A nanobody against a VapC45 PIN-like domain protein

A histidine in a loop is the landmark of this site on a Streptomyces VapC45 PIN-like domain-containing protein. Beside it lie hydrophobic strand residues and a helical stretch bearing two acidic side chains. Every structure and binding effect described here is a computational prediction, not a measurement.

Target sequence: MRGLPPLRLFLDRSTNGDDFVKGVKRLCPDTVSIGERYGVRAAENVGDETWLAETAAEGRICVGADKKILSSSRPTEIAAVLKHRARYLVYANNNLRTVDQLRIFNGLLPDIRELTGTPGPWAYTMSQHGLILTTREELEQRLIRAAERMGMRPQG

Starting nanobody: EVQLQASGGGLVQAGGSLRLSCAASGRTESIYYVAWFRQAPGKEREFVTAIKWDGDRTSYTDSVKGRFTISRDNAKNTVYLEMNSLKPEDTAVYYCATTNYLAWTYVGREEIYNYWGQGTQVTVSS

In silico complex, binder last:
């Protein structure tokens, strides 16, 4: 069968710990963390628009462990994902030990590699049970709900 | 909100054949995989076979390879399990189940399946 694009990852601030980064790189060598990309100090303050735009342009799938990152409480993050057609894997449980995070990632790695052929925007919630899709349409609805809560129209 | 209806079980002699059906209704657009599990008396429920809803990929437990065939008819929202060369150890209640998890690596794990049909009894006599 025709080959899929290679898996390339970006690890956001919530997945930037040394042990996790090293573990993911053993499984997917073309992985970069936000601390490596921008430097440890600057990474704390880099805006989401900036790194989402750059990582999407490089064809990287983002990884995070903060389940609220694409919730309706974070409309600017959702808007940036939609605008740049970013692709995101987010752990369902914020409180996993690194060993459990790596076990889940390793077990799903074949399924994750198949996702390289699927253009964004999308998000999958990642757990020991598998990957649950959040579609572009659902992300758009979350953005609309955020605007309704604040009495504002969502920005496109 | 997927409903599954399994049917086609019965009594058959060893060496015989049966075809089970699993008809899906409701929000079938969310189905990624359909699987058959079975549970013999006094044993844990075990994976038998699965098929991707929209693809050709299938998986079989070793003890049924070459004897059982899973297939789908998406126009009828139905998955079939053709069981040939049946053995007494195939005697069990057979369940179909679906999942909306993308997790082919975990396809044999019953905990990924969110919707389960009622079982249908298969009894293979010698």
């Amino acid at each position: 069968m025709r080959g899929l694009p290679p898996l390339r990852l970006f690890l956001d601030r919530s997945t930037n710990g040394d042990d996790f980064v090293k573990g993911v790189k053993r499984l997917c060598p073309d992985t970069v963390s936000i601390g490596e990309r921008y430097g440890v100090r600057a990474a704390e303050n880099v805006g989401d628009e900036t790194w989402l735009a750059e990582t999407a342009a490089e064809g990287r799938i983002c990884v995070g462990a903060d389940k609220k990152i694409l919730s309706s409480s974070r409309p600017t993050e959702i808007a940036a994902v939609l605008k740049h057609r970013a692709r995101y894997l987010v752990y369902a449980n914020n409180n996993l030990r690194t060993v459990d995070q790596l076990r889940i990632f390793n077990g799903l790695l074949p399924d994750i590699r198949e996702l390289t052929g699927t253009p964004g925007p999308w998000a999958y919630t990642m757990s020991q049970h598998g990957l649950i899709l959040t579609t572009r349409e659902e992300l758009e609805q979350r953005l609309i709900r955020a605007a309704e809560r604040m009495g504002m129209r969502p920005q496109g | 909100e997927v409903q599954l209806q399994a049917s086609g079980g019965g009594l058959v002699q060893a060496g015989g054949s049966l075809r089970l059906s699993c008809a899906a209704s409701g929000r079938t657009e969310s189905i990624y995989y359909v699987a058959w599990f079975r549970q013999a008396p006094g044993k844990e429920r075990e994976f038998v076979t699965a098929i991707k809803w929209d693809g050709d990929r299938t998986s079989y437990t070793d003890s049924v390879k070459g004897r059982f065939t899973i297939s789908r008819d998406n126009a009828k929202n139905t998955v079939y399990l053709e069981m040939n060369s049946l053995k007494p150890e195939d005697t069990a209640v057979y369940y179909c189940a679906t999942t909306n998890y993308l997790a082919w690596t975990y396809v044999g794990r019953e905990e990924i399946y969110n919707y389960w049909g009622q079982g249908t009894q298969v009894t293979v006599s010698s």

Numbering runs sequentially along each chain rather than by an antibody scheme. At the start, the binder's CDR2 residues Lys52 and Arg57 formed salt bridges with target Glu114. In CDR3, Tyr101, Tyr106 and Ile112 gathered around the target's loop histidine, His129, Leu102 lay against the strands, and Trp104 and Thr105 hydrogen-bonded to target Asp111. Each candidate carried substitutions in the binder and was compared with the current lead, the best design up to then.

Once Tyr106Leu was made, the predicted interaction with the target was undermined. This CDR3 tyrosine had spanned target Gly107, Leu108, Gln128 and His129. The variant could not be placed reliably, but a shorter, branched side chain might cover that surface less well.

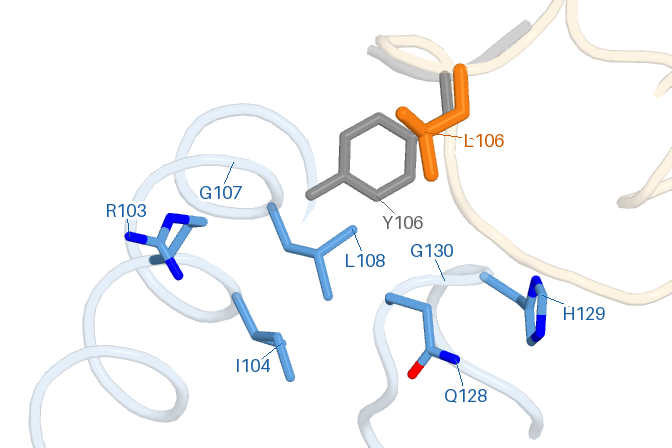
Tyr106Leu near target Gly107, Leu108 and His129, with the old side chain gray, the new one orange and target residues blue. The close-ups each come from a single predicted structure, whose polar contacts are dashed; a bond that most other predictions lack is treated as absent in the text.

Predicted affinity after Ala103Ser stood below that of the current lead. The CDR3 alanine had only grazed target Leu108, Asp111, His129 and Gly130. No dependable model of the complex emerged; possibly the added hydroxyl was sheltered from water without finding a partner.

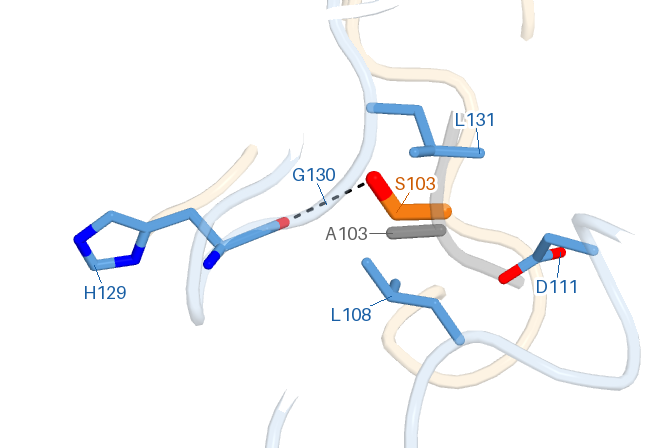
Ala103Ser near target Leu108, Asp111 and Gly130.

For the binder in complex with the target, Glu29Ser + Tyr32Leu was computed to enhance affinity, and it became the current lead. In CDR1, position 29 made no lasting contact before or after, while position 32 lost its faint touch on target Tyr124 and Leu133. The contacts did not explain the gain, and neither substitution was tested alone.

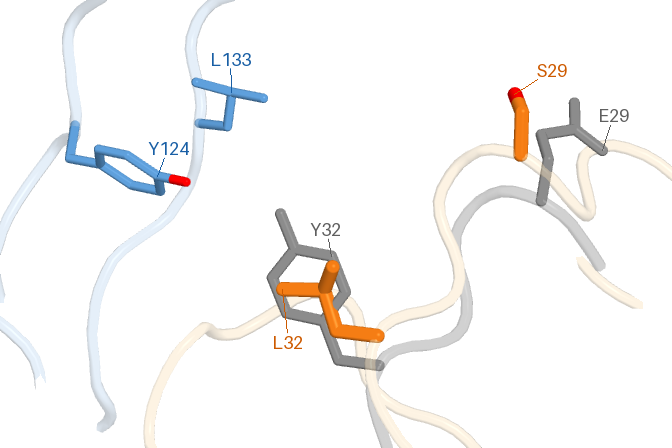
Glu29Ser + Tyr32Leu with target Tyr124 and Leu133.

Leu102Trp was strongly unfavorable for predicted binding. The leucine had nestled against target Leu115, Tyr124 and Leu131, with a main-chain hydrogen bond to Leu131. The variant's placement was uncertain, perhaps because CDR3, as then arranged, could not accommodate the bulky indole.

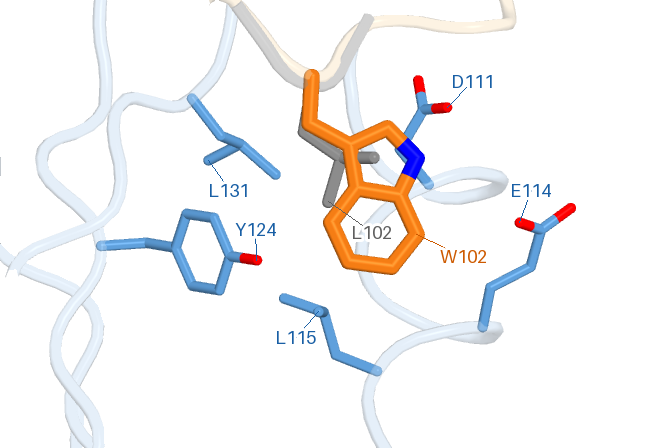
Leu102Trp amid target Leu115, Tyr124 and Leu131.

With Asn100Leu + Ala103Tyr, the modelled interaction was severely undermined. In CDR3, Asn100 had brushed target Leu131 and Ile132, and Ala103 had skimmed Asp111, His129 and Gly130. No convincing binding arrangement remained. Crowding by the tyrosine or loss of the asparagine's amide could each have been responsible.

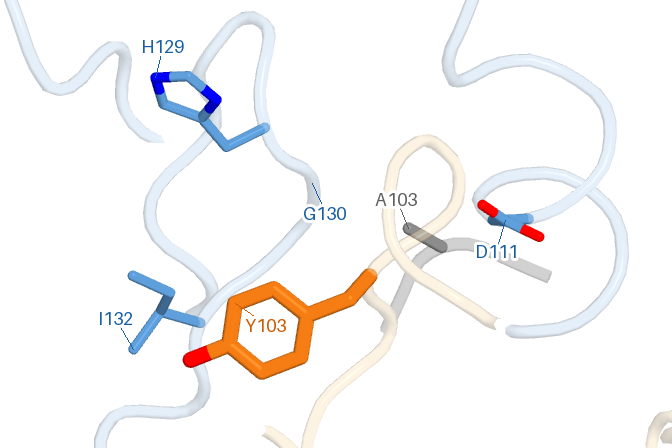
Ala103Tyr near target Asp111, His129 and Gly130.

Computed affinity after Tyr106Phe fell far below that of the current lead. Phenylalanine rested on target Gly107, Leu108 and His129 just as tyrosine had, so the contacts left the drop unexplained. Since only the hydroxyl was removed, an aromatic ring alone appeared insufficient here.

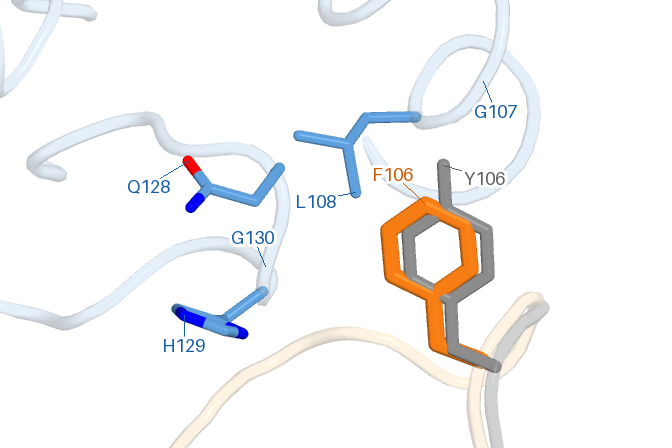
Tyr106Phe beside target Gly107, Leu108 and His129.

Tyr101Asn was predicted to enhance affinity and joined the current lead. The tyrosine had leaned on target His129, Gly130 and Ile132. Asparagine still met Gly130 and Ile132, but also hydrogen-bonded to the backbone of His129 and Leu131. An amide both donates and accepts hydrogen bonds, which probably suited this exposed main chain.

The binder also shifted. Its Leu32 reached target Leu133, Asn100 formed a main-chain hydrogen bond with that same residue, and Ala103 settled on Gly130. In exchange, binder Thr105 lost its bonds to target Asp111, and Tyr106 left Gly107.

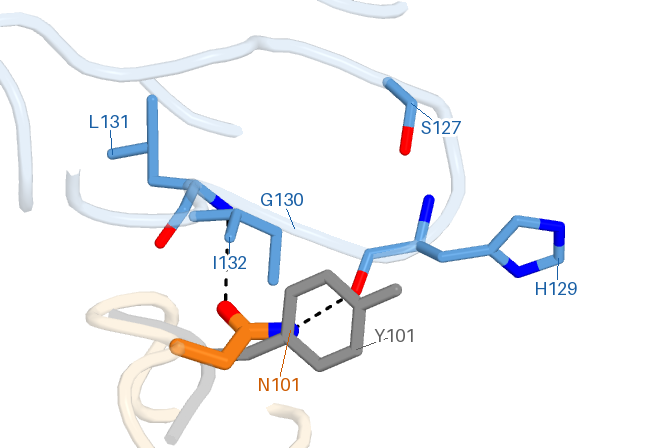
Tyr101Asn alongside target His129, Gly130, Leu131 and Ile132.

Leu102Trp, now on the Asn101 background, was about neutral for predicted binding and was not kept. Tryptophan retained leucine's contacts, reached target Glu114 and hydrogen-bonded to the Asp111 backbone. Possibly offsetting this, binder Ala103 slipped off target Gly130, and Tyr106 stopped resting on Gln128. The earlier shift may have made room for the ring: a substitution's effect can depend on its neighbors.

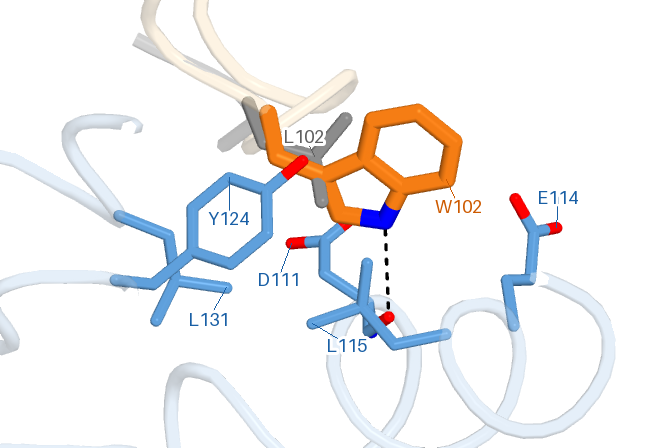
Leu102Trp amid target Asp111, Glu114, Leu115 and Tyr124.

Once Tyr106Gly was made, the predicted interaction weakened sharply. The tyrosine had been covering target Gln128, His129 and Gly130 and hydrogen-bonding to the Gln128 backbone. Glycine, lacking a side chain, sustained none of this, and binder Ala103 also left Gly130. The tyrosine seemed to steady this part of the interface.

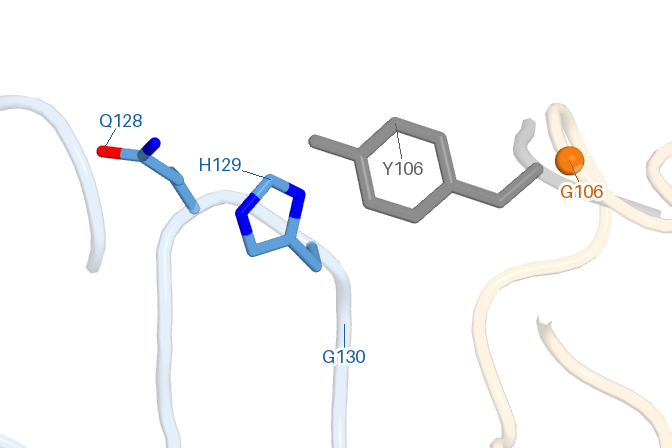
Tyr106Gly beside target Gln128, His129 and Gly130.

Modelled affinity after Asn100Gly + Asn101Tyr stood well below that of the current lead. Position 100 lost its main-chain bond to target Leu133, and position 101 lost its bonds to the His129 and Leu131 backbone. The binder moved back toward its earlier arrangement, with Thr105 again bonded to target Asp111. Undoing the Asn101 gain probably contributed, although glycine's share could not be separated.

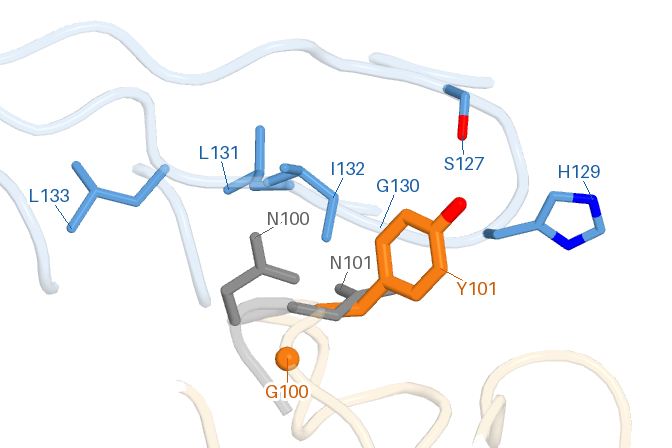
Asn100Gly + Asn101Tyr near target His129, Leu131, Ile132 and Leu133.

For the complex, Asn100Asp was predicted to reduce affinity greatly, and the binder could no longer be positioned with confidence. Asn100 had bonded to target Leu133 through its main chain, which aspartate shares. The cause therefore presumably lay in the side chain, where a negative charge replaced an amide that may have supported the loop's shape.

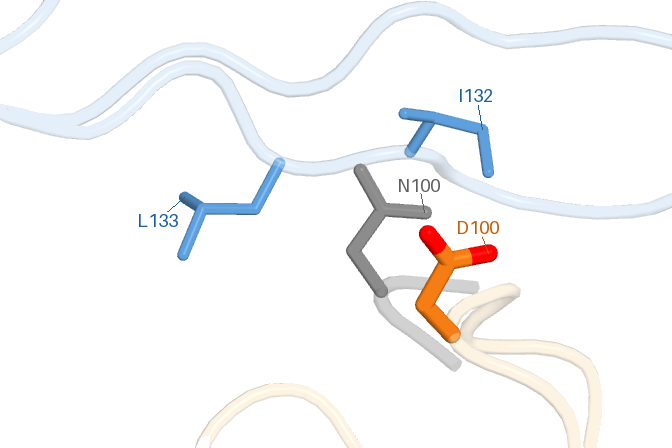
Asn100Asp near target Ile132 and Leu133.

Leu102Tyr + Tyr106Asn was unfavorable for computed binding. Tyr102 kept leucine's contacts and added target Glu114, while binder Thr105 met target Pro110 and regained its Asp111 bonds. However, Asn106 lost hold of the target's Gln128 to Gly130 stretch, and Ala103 left Gly130. The other results at 106 made that position the likelier cause, though it was not isolated.

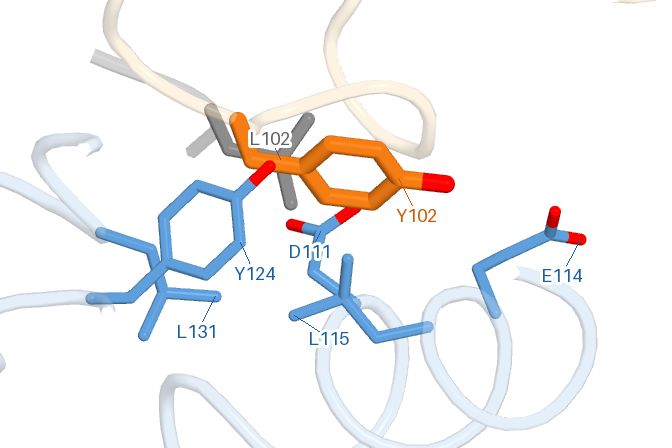
Leu102Tyr amid target Asp111, Glu114, Leu115 and Tyr124.

With Leu102Phe, the predicted interaction was strengthened, giving a new current lead. Phenylalanine kept target Asp111, Leu115, Tyr124 and Leu131, including the main-chain bond, and extended to Glu114. Its ring plausibly filled this largely hydrophobic patch better than leucine, without tryptophan's bulk. Binder Thr105 recovered its bonds to target Asp111, and Tyr106 met Leu108. The gain came despite losing the Lys52 salt bridge and the contacts of Leu32 and Asn100 with target Leu133.

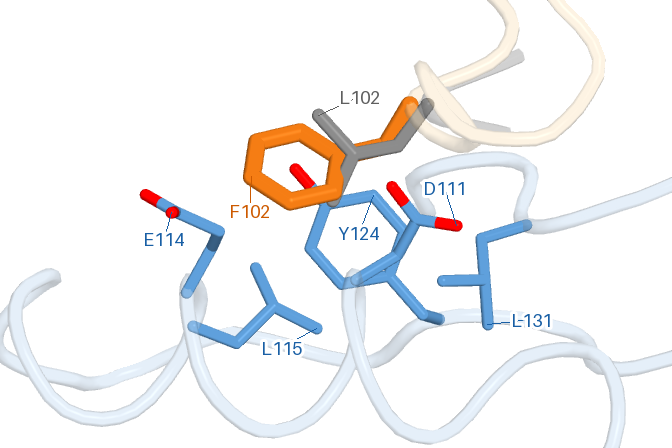
Leu102Phe amid target Glu114, Leu115, Tyr124 and Leu131.

Expected affinity after Ile112Val dropped far below that of the current lead. Both side chains at this CDR3 position only grazed target His129, and binder Lys52 even regained its salt bridge to target Glu114. These contacts could not account for the loss; isoleucine's extra carbon may have helped brace the loop.

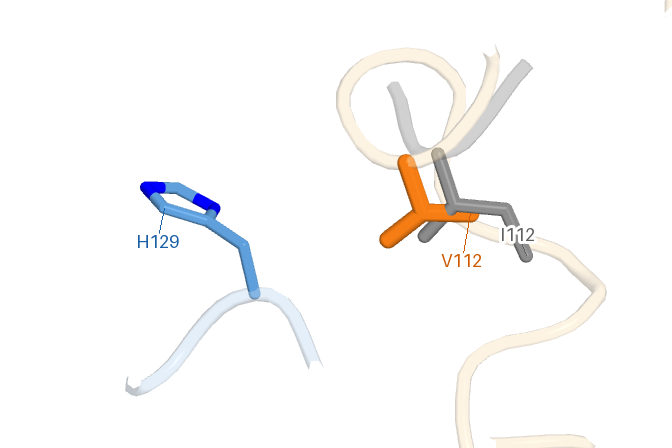
Ile112Val near target His129.

Arg57Gln + Phe102Leu was computed to reduce affinity heavily. Uncharged glutamine gave up the salt bridge to target Glu114, while leucine withdrew from Asp111 and Glu114. A new contact between binder Thr105 and target Pro110 did not compensate. Both substitutions loosened the hold on the acidic helix, so arginine's own contribution remained uncertain.

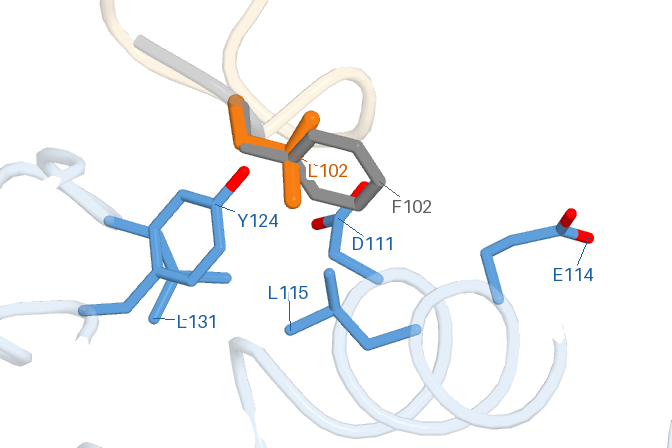
Phe102Leu amid target Asp111, Glu114, Leu115 and Leu131.

Asn100Gln was markedly unfavorable for predicted binding and yielded no trustworthy placement. Asn100 had been only lightly touching target Leu131 and Ile132. Glutamine keeps the amide but carries it one carbon farther out, suggesting that its exact position mattered, perhaps within the binder's own loop.

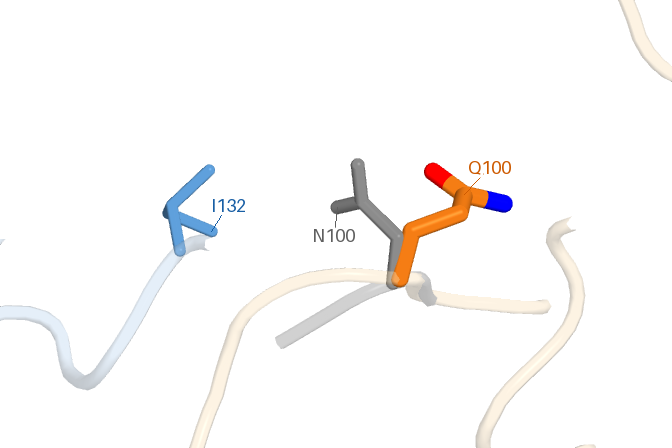
Asn100Gln near target Ile132, with the variant overlaid on the earlier design's pose.

The best design overall carried Glu29Ser + Tyr32Leu + Tyr101Asn + Leu102Phe. Its predicted binding was far better than at the start, and its interface was modelled with confidence.

Final nanobody: EVQLQASGGGLVQAGGSLRLSCAASGRTSSILYVAWFRQAPGKEREFVTAIKWDGDRTSYTDSVKGRFTISRDNAKNTVYLEMNSLKPEDTAVYYCATTNNFAWTYVGREEIYNYWGQGTQVTVSS

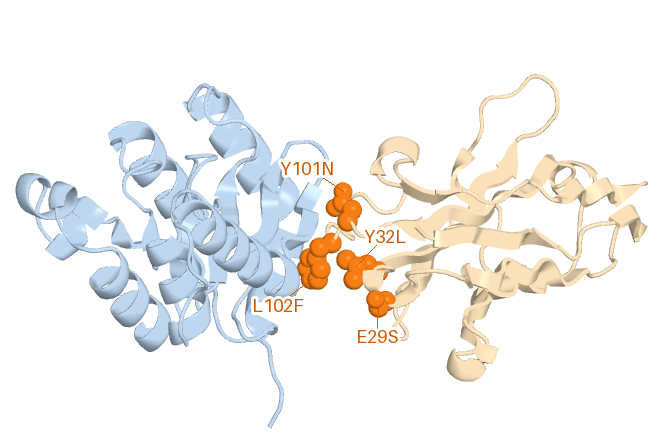
The final complex, with the target pale blue, the binder pale orange and side chains that differ from the start as orange spheres.

The predictions favored an interface carried mainly by CDR3. Binder position 101 preferred asparagine, bonding to the backbone of target His129 and Leu131. Alongside it, 102 did best with phenylalanine against target Leu115, Tyr124 and Leu131; tryptophan was at most tolerated. Position 106 called for tyrosine over target Leu108, His129 and Gly130, and 103 for a small, nonpolar alanine. On the acidic helix, binder Trp104 and Thr105 hydrogen-bonded to target Asp111 and Arg57 paired with Glu114, though none was varied alone.

The predictions argued against replacing Tyr106, even with phenylalanine, enlarging Ala103, swapping Asn100 for aspartate or glutamine, or trimming Ile112 to valine. Those last two positions hardly touched the target in the final model, yet even conservative substitutions there carried large predicted costs.